The target was the anti-sigma F factor antagonist from Bacillota.

Target sequence: MDVIFSVIGSTLITELFGELDHHAAETTRDKIDSAFKNYRTSNMIFDFSGVSFMDSSGIGMILGRYRKLKECGAGMAICACSKTVRSILNMAGVFSIIDYYDTKEEAIDSFKRKEVS

Starting minibinder sequence: MESLLEKIKRAVMMFKAMLHYDEDEEEREAARKVLEELERIAERVEAGGGKVAPEELREVIERLRGYSSRLDPVAREALEILIEAMEEYIRENS

All structures and outcomes here were computed rather than measured, with each effect judged by comparing predicted interfaces.

## Candidate 1: position 10

With glutamine in place of Arg10 in the binder's first helix, predicted binding was much stronger than for the starting design. Arginine had rested against the target's Met91, Ala92 and Gly93. Glutamine kept the Gly93 contact and formed a hydrogen bond to the backbone of target Asn90. A shorter, neutral side chain may have suited this uncharged helix end better. This candidate became the working design.

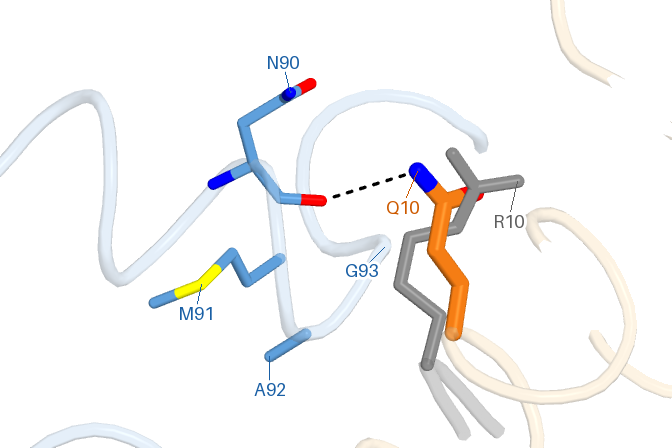
Glutamine in place of binder Arg10 near target Asn90, Met91, Ala92 and Gly93, with the old side chain gray, the new one orange and target residues blue. These views use one predicted model apiece and draw its polar contacts as dashes; the text follows the consensus of the predictions, so the two can differ.

## Candidate 2: position 78

Phenylalanine in place of Ala78, in the binder's fourth helix, outperformed the working design in silico. Alanine had made no lasting contact, whereas the ring reached target Gly93. Binder Met14 also picked up target Leu63 and Val94, while binder Met18 lost Leu63. Glycine leaves its backbone exposed, and a broad ring plausibly covered that surface while supporting the neighboring methionine. The change was carried forward.

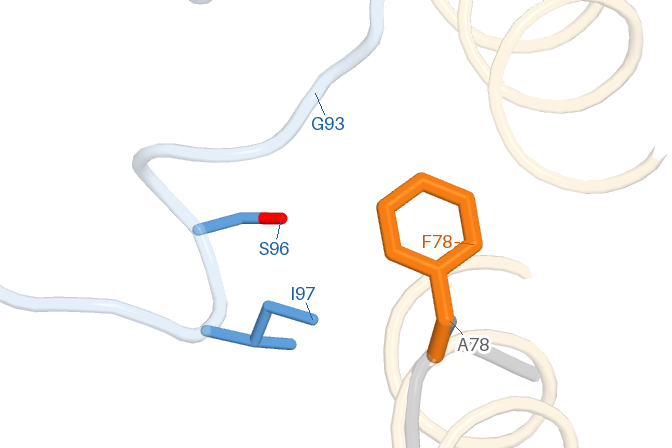
Phenylalanine in place of binder Ala78, with target Gly93, Ser96 and Ile97.

## Candidate 3: position 13

Phenylalanine in place of Met13, in the binder's first helix, was predicted to bind worse than the working design. The ring retained methionine's contacts with target Met91 and Ala92 and added Ser56 and Ile59, but binder Met14 lost target Gly93. The rigid ring may have disturbed nearby packing in a way that a flexible chain did not. Met13 stayed.

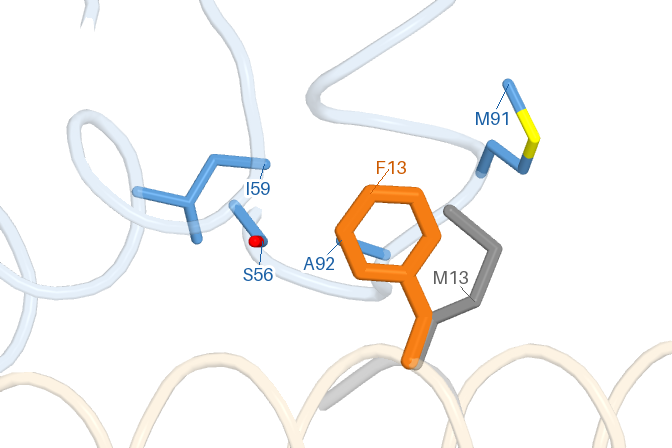
Phenylalanine in place of binder Met13, with target Ser56, Ile59, Met91 and Ala92.

## Candidate 4: position 73

Predicted binding was stronger with isoleucine in place of Pro73, at the start of the binder's fourth helix. Both residues lay against target Lys70, and binder Glu77 now packed against that lysine as well. Lysine has a long hydrocarbon stem beneath its charge, for which isoleucine may have been the better nonpolar partner. Isoleucine joined Gln10 and Phe78 in the working design.

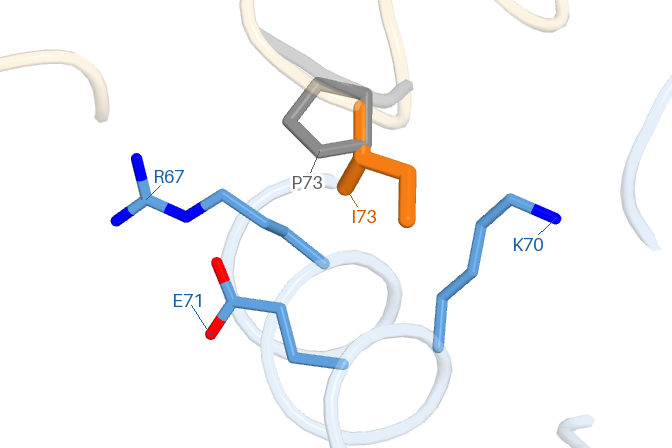
Isoleucine in place of binder Pro73, with target Arg67, Lys70 and Glu71.

## Candidate 5: position 22

Tryptophan in place of Asp22, in the loop after the binder's first helix, underperformed the working design by a wide margin in silico. Aspartate had only grazed target Arg67, and tryptophan settled against it. However, binder Tyr21 lost Arg67, and binder Glu77 stopped packing against target Tyr66 and Lys70. The large ring probably displaced existing partners, and it also removed a negative charge near the arginine. The change was dropped.

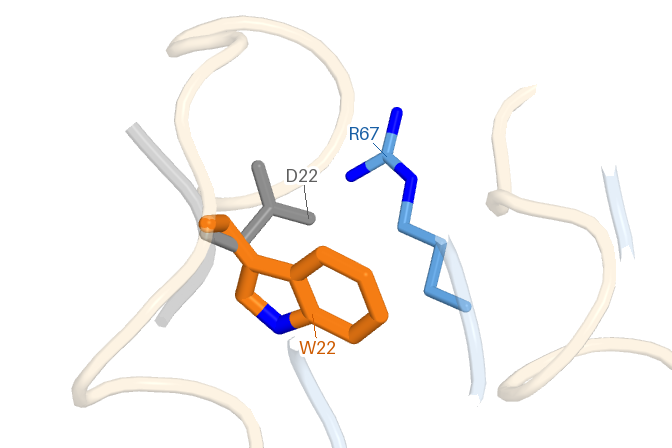
Tryptophan in place of binder Asp22, with target Arg67.

## Candidate 6: position 10

Arginine in place of binder Gln10 restored the starting residue, and predicted binding was much weaker than for the working design. Glutamine had by then been touching target Met91 as well as Gly93. Arginine lost Met91 but kept Gly93 and the hydrogen bond to the Asn90 backbone, so that bond alone could not explain glutamine's advantage. Binder Met14 also lost target Ile97, and binder Asp72 lost its salt bridge to target Arg67. Arginine's length or charge may have shifted the binder's seating. Gln10 was retained.

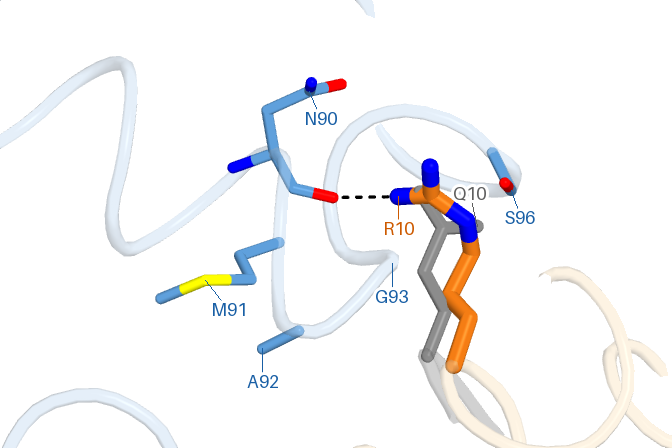
Arginine in place of binder Gln10, with target Asn90, Met91, Ala92, Gly93 and Ser96.

## Candidate 7: position 74

The candidate with isoleucine in place of Val74, in the binder's fourth helix, was predicted to bind far worse than the working design. Valine had sat against target Tyr66 and Arg67. Isoleucine touched both and reached Lys70, while binder Glu77 lost its packing against Tyr66. The site may have been too snug for an extra carbon, although these modest differences did not fully explain so large an effect. Val74 stayed.

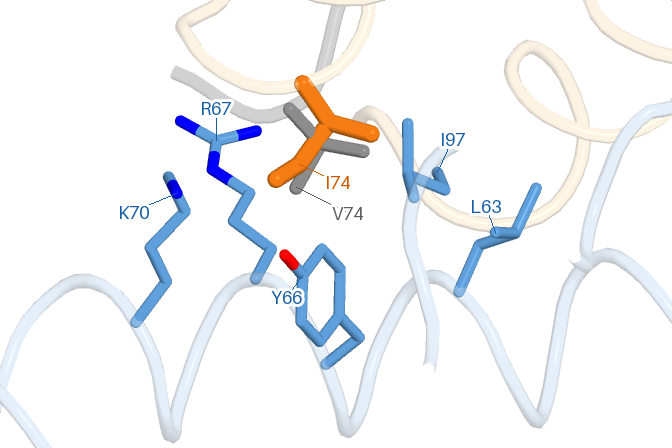
Isoleucine in place of binder Val74, with target Leu63, Tyr66, Arg67, Lys70 and Ile97.

## Candidate 8: position 78

Alanine in place of binder Phe78, a return to the starting residue, underperformed the working design in silico. The ring had covered target Gly93 and Ser96, and alanine held neither. Binder Met14 lost target Leu63 and Val94, the same contacts that had arrived with phenylalanine, and binder Glu77 no longer packed against target Lys70. This supported the idea that the ring helped position its neighbors. The working design kept Phe78.

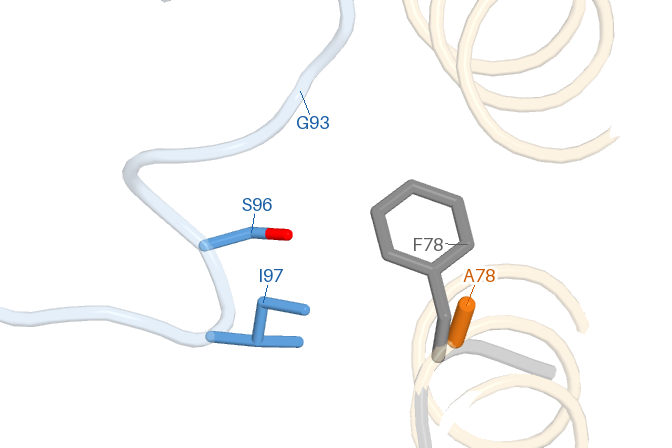
Alanine in place of binder Phe78, with target Gly93, Ser96 and Ile97.

## Candidate 9: position 21

Proline in place of Tyr21, at the end of the binder's first helix, made predicted binding much weaker. Tyrosine had stretched along target Gly60, Leu63, Gly64 and Arg67, whereas proline had no stable contact. Binder His20 lost its hydrogen bond and packing with target Ser56, and the salt bridge from binder Asp72 to target Arg67 disappeared. New contacts from binder Gln10 to target Ala92 and binder Met18 to target Leu63 did not compensate. Proline removed the ring and, lacking a backbone NH, may also have distorted the helix. It was not adopted.

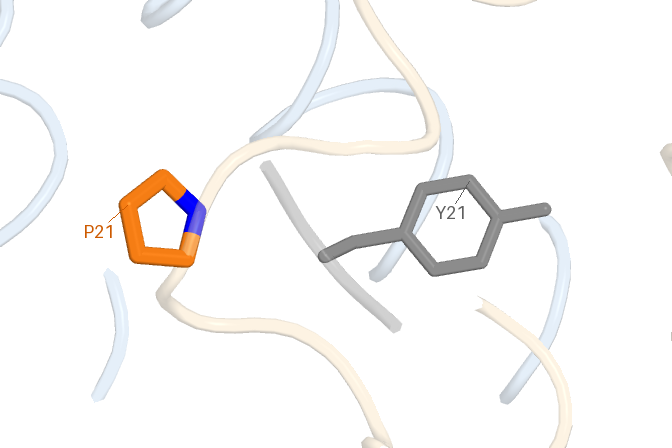
Proline in place of binder Tyr21, with the old binder laid onto the new pose and no target residue close enough to be drawn.

## Candidate 10: position 73

With aspartate in place of binder Ile73, the candidate was predicted to bind much worse than the working design. Isoleucine had leaned on target Lys70, but aspartate hardly reached it despite their opposite charges. Binder Glu77 lost its packing against target Tyr66 and Lys70, and binder Met14 lost target Ile97. This position seemed to need nonpolar surface against the lysine's stem more than a charge partner. Ile73 remained.

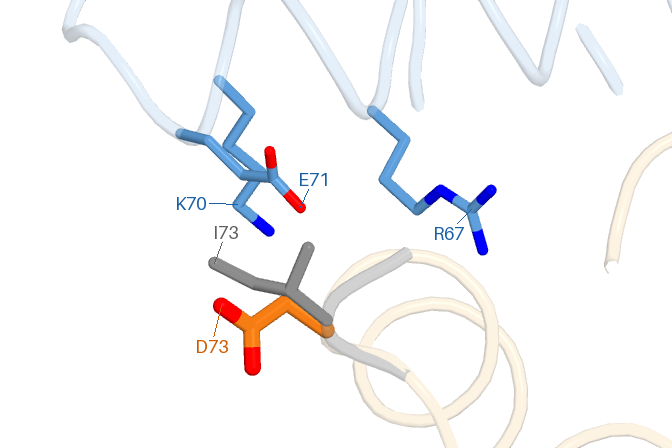
Aspartate in place of binder Ile73, with target Arg67, Lys70 and Glu71.

## Candidate 11: position 78

Predicted binding was weaker than for the working design with leucine in place of binder Phe78. Leucine touched target Ile97 instead of Gly93 and Ser96. Binder Gln10 and Met14 gained target Ala92, while binder Met13 lost target Met91. Since both alanine and leucine fell short, the flat shape and reach of the ring probably mattered beyond its hydrophobicity. Phenylalanine stayed.

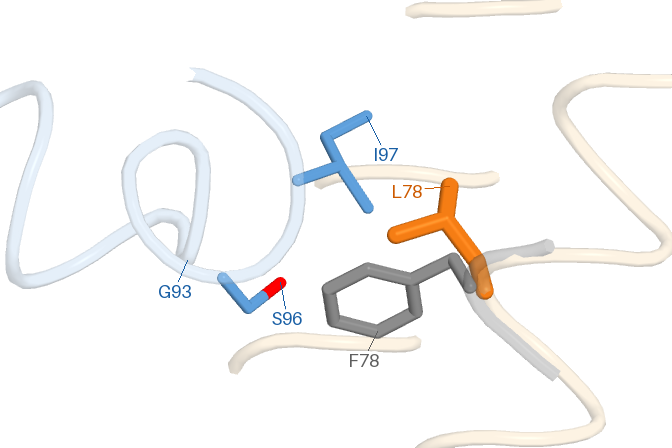
Leucine in place of binder Phe78, with target Gly93, Ser96 and Ile97.

## Candidate 12: position 21

Histidine in place of binder Tyr21 heavily underperformed the working design in silico. It hydrogen-bonded to the backbone of target Ser57 and Met61 and packed against Gly60 and Met61, but gave up tyrosine's contacts with Leu63, Gly64 and Arg67. Binder Asp72 lost its salt bridge to target Arg67, and binder Glu77 its packing against target Tyr66 and Lys70. As with proline, the likely cost was losing a large ring across the glycine-bearing face of the target helix. Tyr21 was kept.

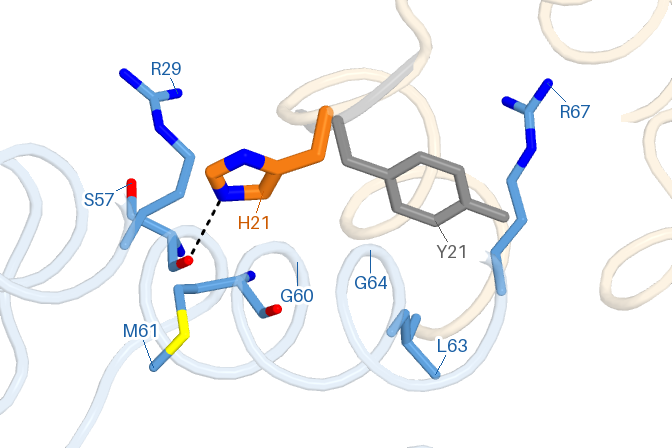
Histidine in place of binder Tyr21, with target residues including Ser57, Gly60, Met61, Leu63, Gly64 and Arg67.

## Candidate 13: position 77

Aspartate in place of Glu77, in the binder's fourth helix, was predicted to bind worse than the working design. Glutamate had formed a hydrogen bond to target Tyr66 and a salt bridge to Lys70, while packing against both and against Ile97. Aspartate preserved only the salt bridge. It carried the same charge but, being one carbon shorter, apparently could not reach the other partners. The change was set aside.

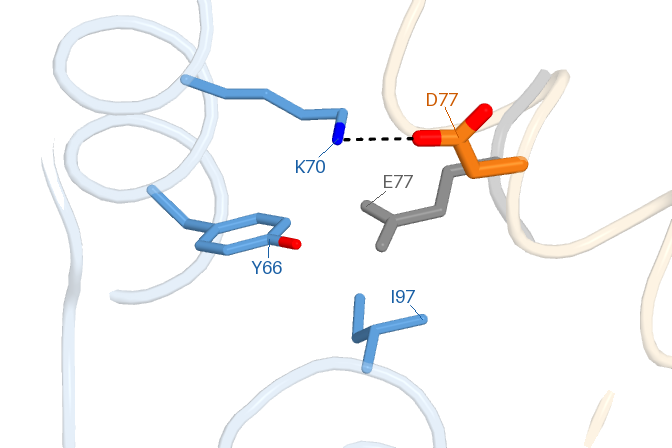
Aspartate in place of binder Glu77, with target Tyr66, Lys70 and Ile97.

## Candidate 14: position 72

Tryptophan in place of Asp72, in the loop before the binder's fourth helix, left predicted binding far weaker. Aspartate had both touched target Arg67 and formed a salt bridge with it. Tryptophan lay against Tyr66 and Arg67 but could not replace the charge pairing. Among neighboring binder residues, Val74 traded target Arg67 for Ile97, Ile73 lost target Lys70, and Met14 lost target Ile97. Lost charge and added bulk probably both contributed. Asp72 stayed.

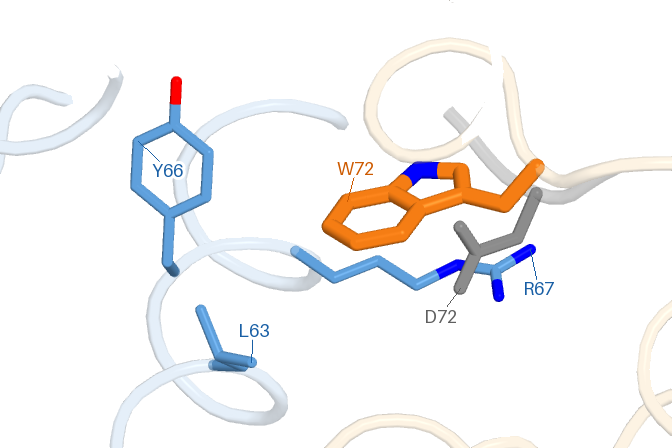
Tryptophan in place of binder Asp72, with target Leu63, Tyr66 and Arg67.

## Candidate 15: position 77

With alanine in place of binder Glu77, predicted binding was much weaker than for the working design. Alanine kept none of glutamate's contacts with target Tyr66, Lys70 and Ile97. The penalty exceeded that for aspartate, which had at least held the Lys70 salt bridge, suggesting that charge and length each mattered. Glu77 was retained.

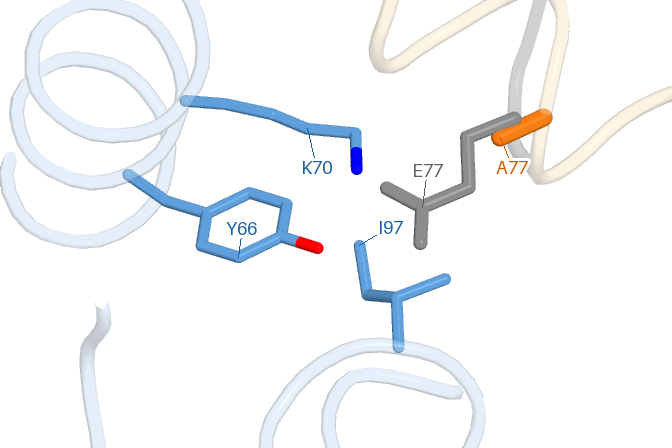
Alanine in place of binder Glu77, with target Tyr66, Lys70 and Ile97.

## Candidate 16: position 17

Leucine in place of Ala17, in the binder's first helix, underperformed the working design in silico. Alanine had touched only target Ile59, and leucine added Ser56 and Leu63. Along the same binder helix, however, Met14 lost target Ile97, His20 lost target Ser57, and Tyr21 lost target Gly60. The larger side chain may have propped the helix away from the target. Ala17 remained.

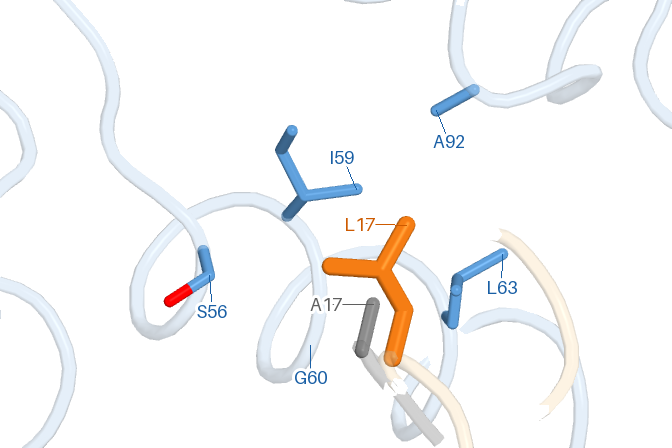
Leucine in place of binder Ala17, with target Ser56, Ile59, Gly60, Leu63 and Ala92.

## Candidate 17: position 13

Glutamate in place of binder Met13 left predicted binding essentially unchanged. It kept the contact with target Ala92 and lost the one with Met91, which therefore seemed dispensable here. Compared with phenylalanine, the result suggested that a flexible, unbranched chain mattered more than hydrophobicity at this position. The working design kept methionine.

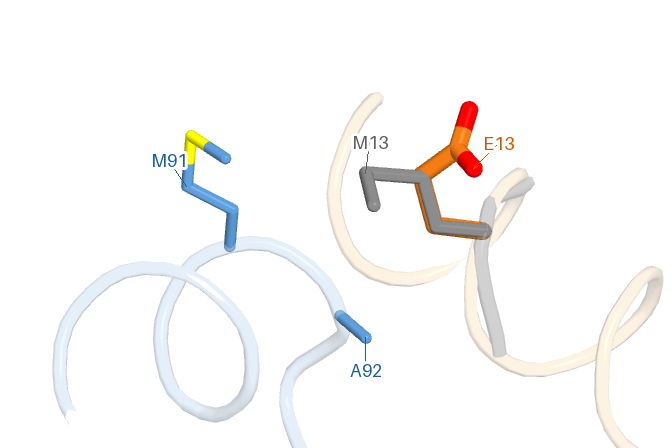
Glutamate in place of binder Met13, with target Met91 and Ala92.

## Candidate 18: position 81

The candidate with arginine in place of Ile81, in the binder's fourth helix, was predicted to bind far worse than the working design. Isoleucine had rested on target Ser96, while arginine only brushed Ser96 and Ile97. Binder Gln10 gained target Ala92, but binder Tyr21 and Asp72 lost their packing and salt bridge, respectively, with target Arg67. Binder Glu77 also lost its hydrogen bond to target Tyr66. A long, charged chain may have fitted poorly enough to shift the wider interface. Ile81 stayed.

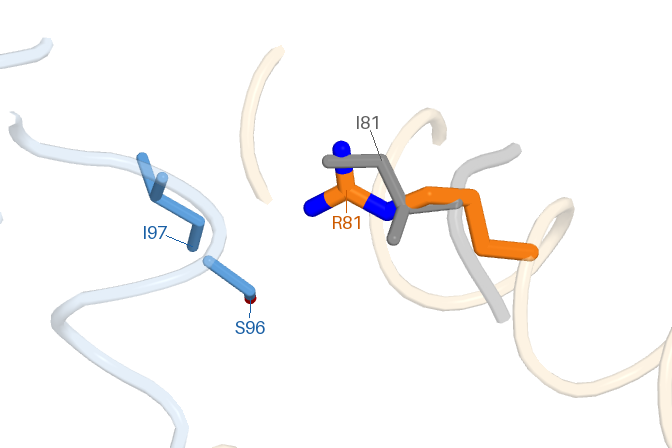
Arginine in place of binder Ile81, with target Ser96 and Ile97.

## The resulting design

The best design overall was candidate 4, which carried glutamine in place of Arg10, isoleucine in place of Pro73 and phenylalanine in place of Ala78. It was predicted to bind far better than the starting design, and its interface was modelled with confidence.

Final sequence: MESLLEKIKQAVMMFKAMLHYDEDEEEREAARKVLEELERIAERVEAGGGKVAPEELREVIERLRGYSSRLDIVAREFLEILIEAMEEYIRENS

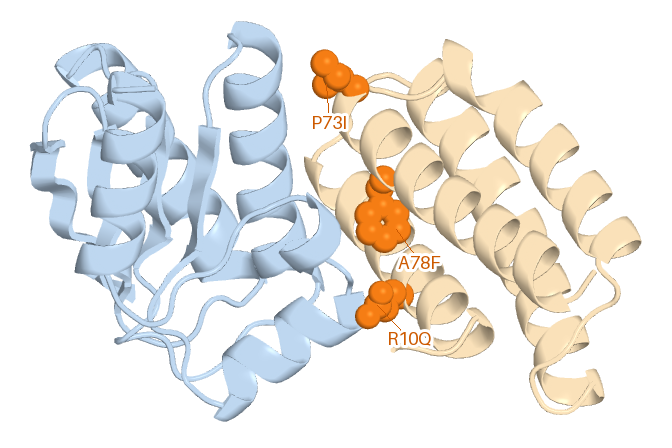
The whole final complex, with the target pale blue, the binder pale orange and side chains that differ from the start as orange spheres.

## What the predictions favored

The predictions favored a binder whose first and fourth helices covered two target stretches, Ser56 to Lys70 and Asn90 to Ile97. Large rings suited the exposed target glycines, with binder Tyr21 across Gly60 and Gly64 and binder Phe78 over Gly93. Binder Gln10 offered a neutral partner at the Asn90 backbone, and binder Ile81 a compact nonpolar one at Ser96. Binder Met14 lay against target Leu63, Gly93, Val94 and Ile97, and binder His20 hydrogen-bonded to target Ser56, though neither was varied.

Target Arg67 and Lys70 were best served by both charge pairing and nonpolar packing. On the binder, that meant Asp72 for Arg67, the longer Glu77 for Lys70 and Tyr66, and Ile73 and Val74 against the stems of the basic side chains. Binder position 13 accepted either methionine or glutamate.

The predictions argued against extra bulk at binder positions 13, 17, 22, 72 and 74, arginine at 10 or 81, aspartate at 73, and smaller side chains at 21, 77 or 78. Added contacts at one position often failed to help when neighboring binder residues lost theirs.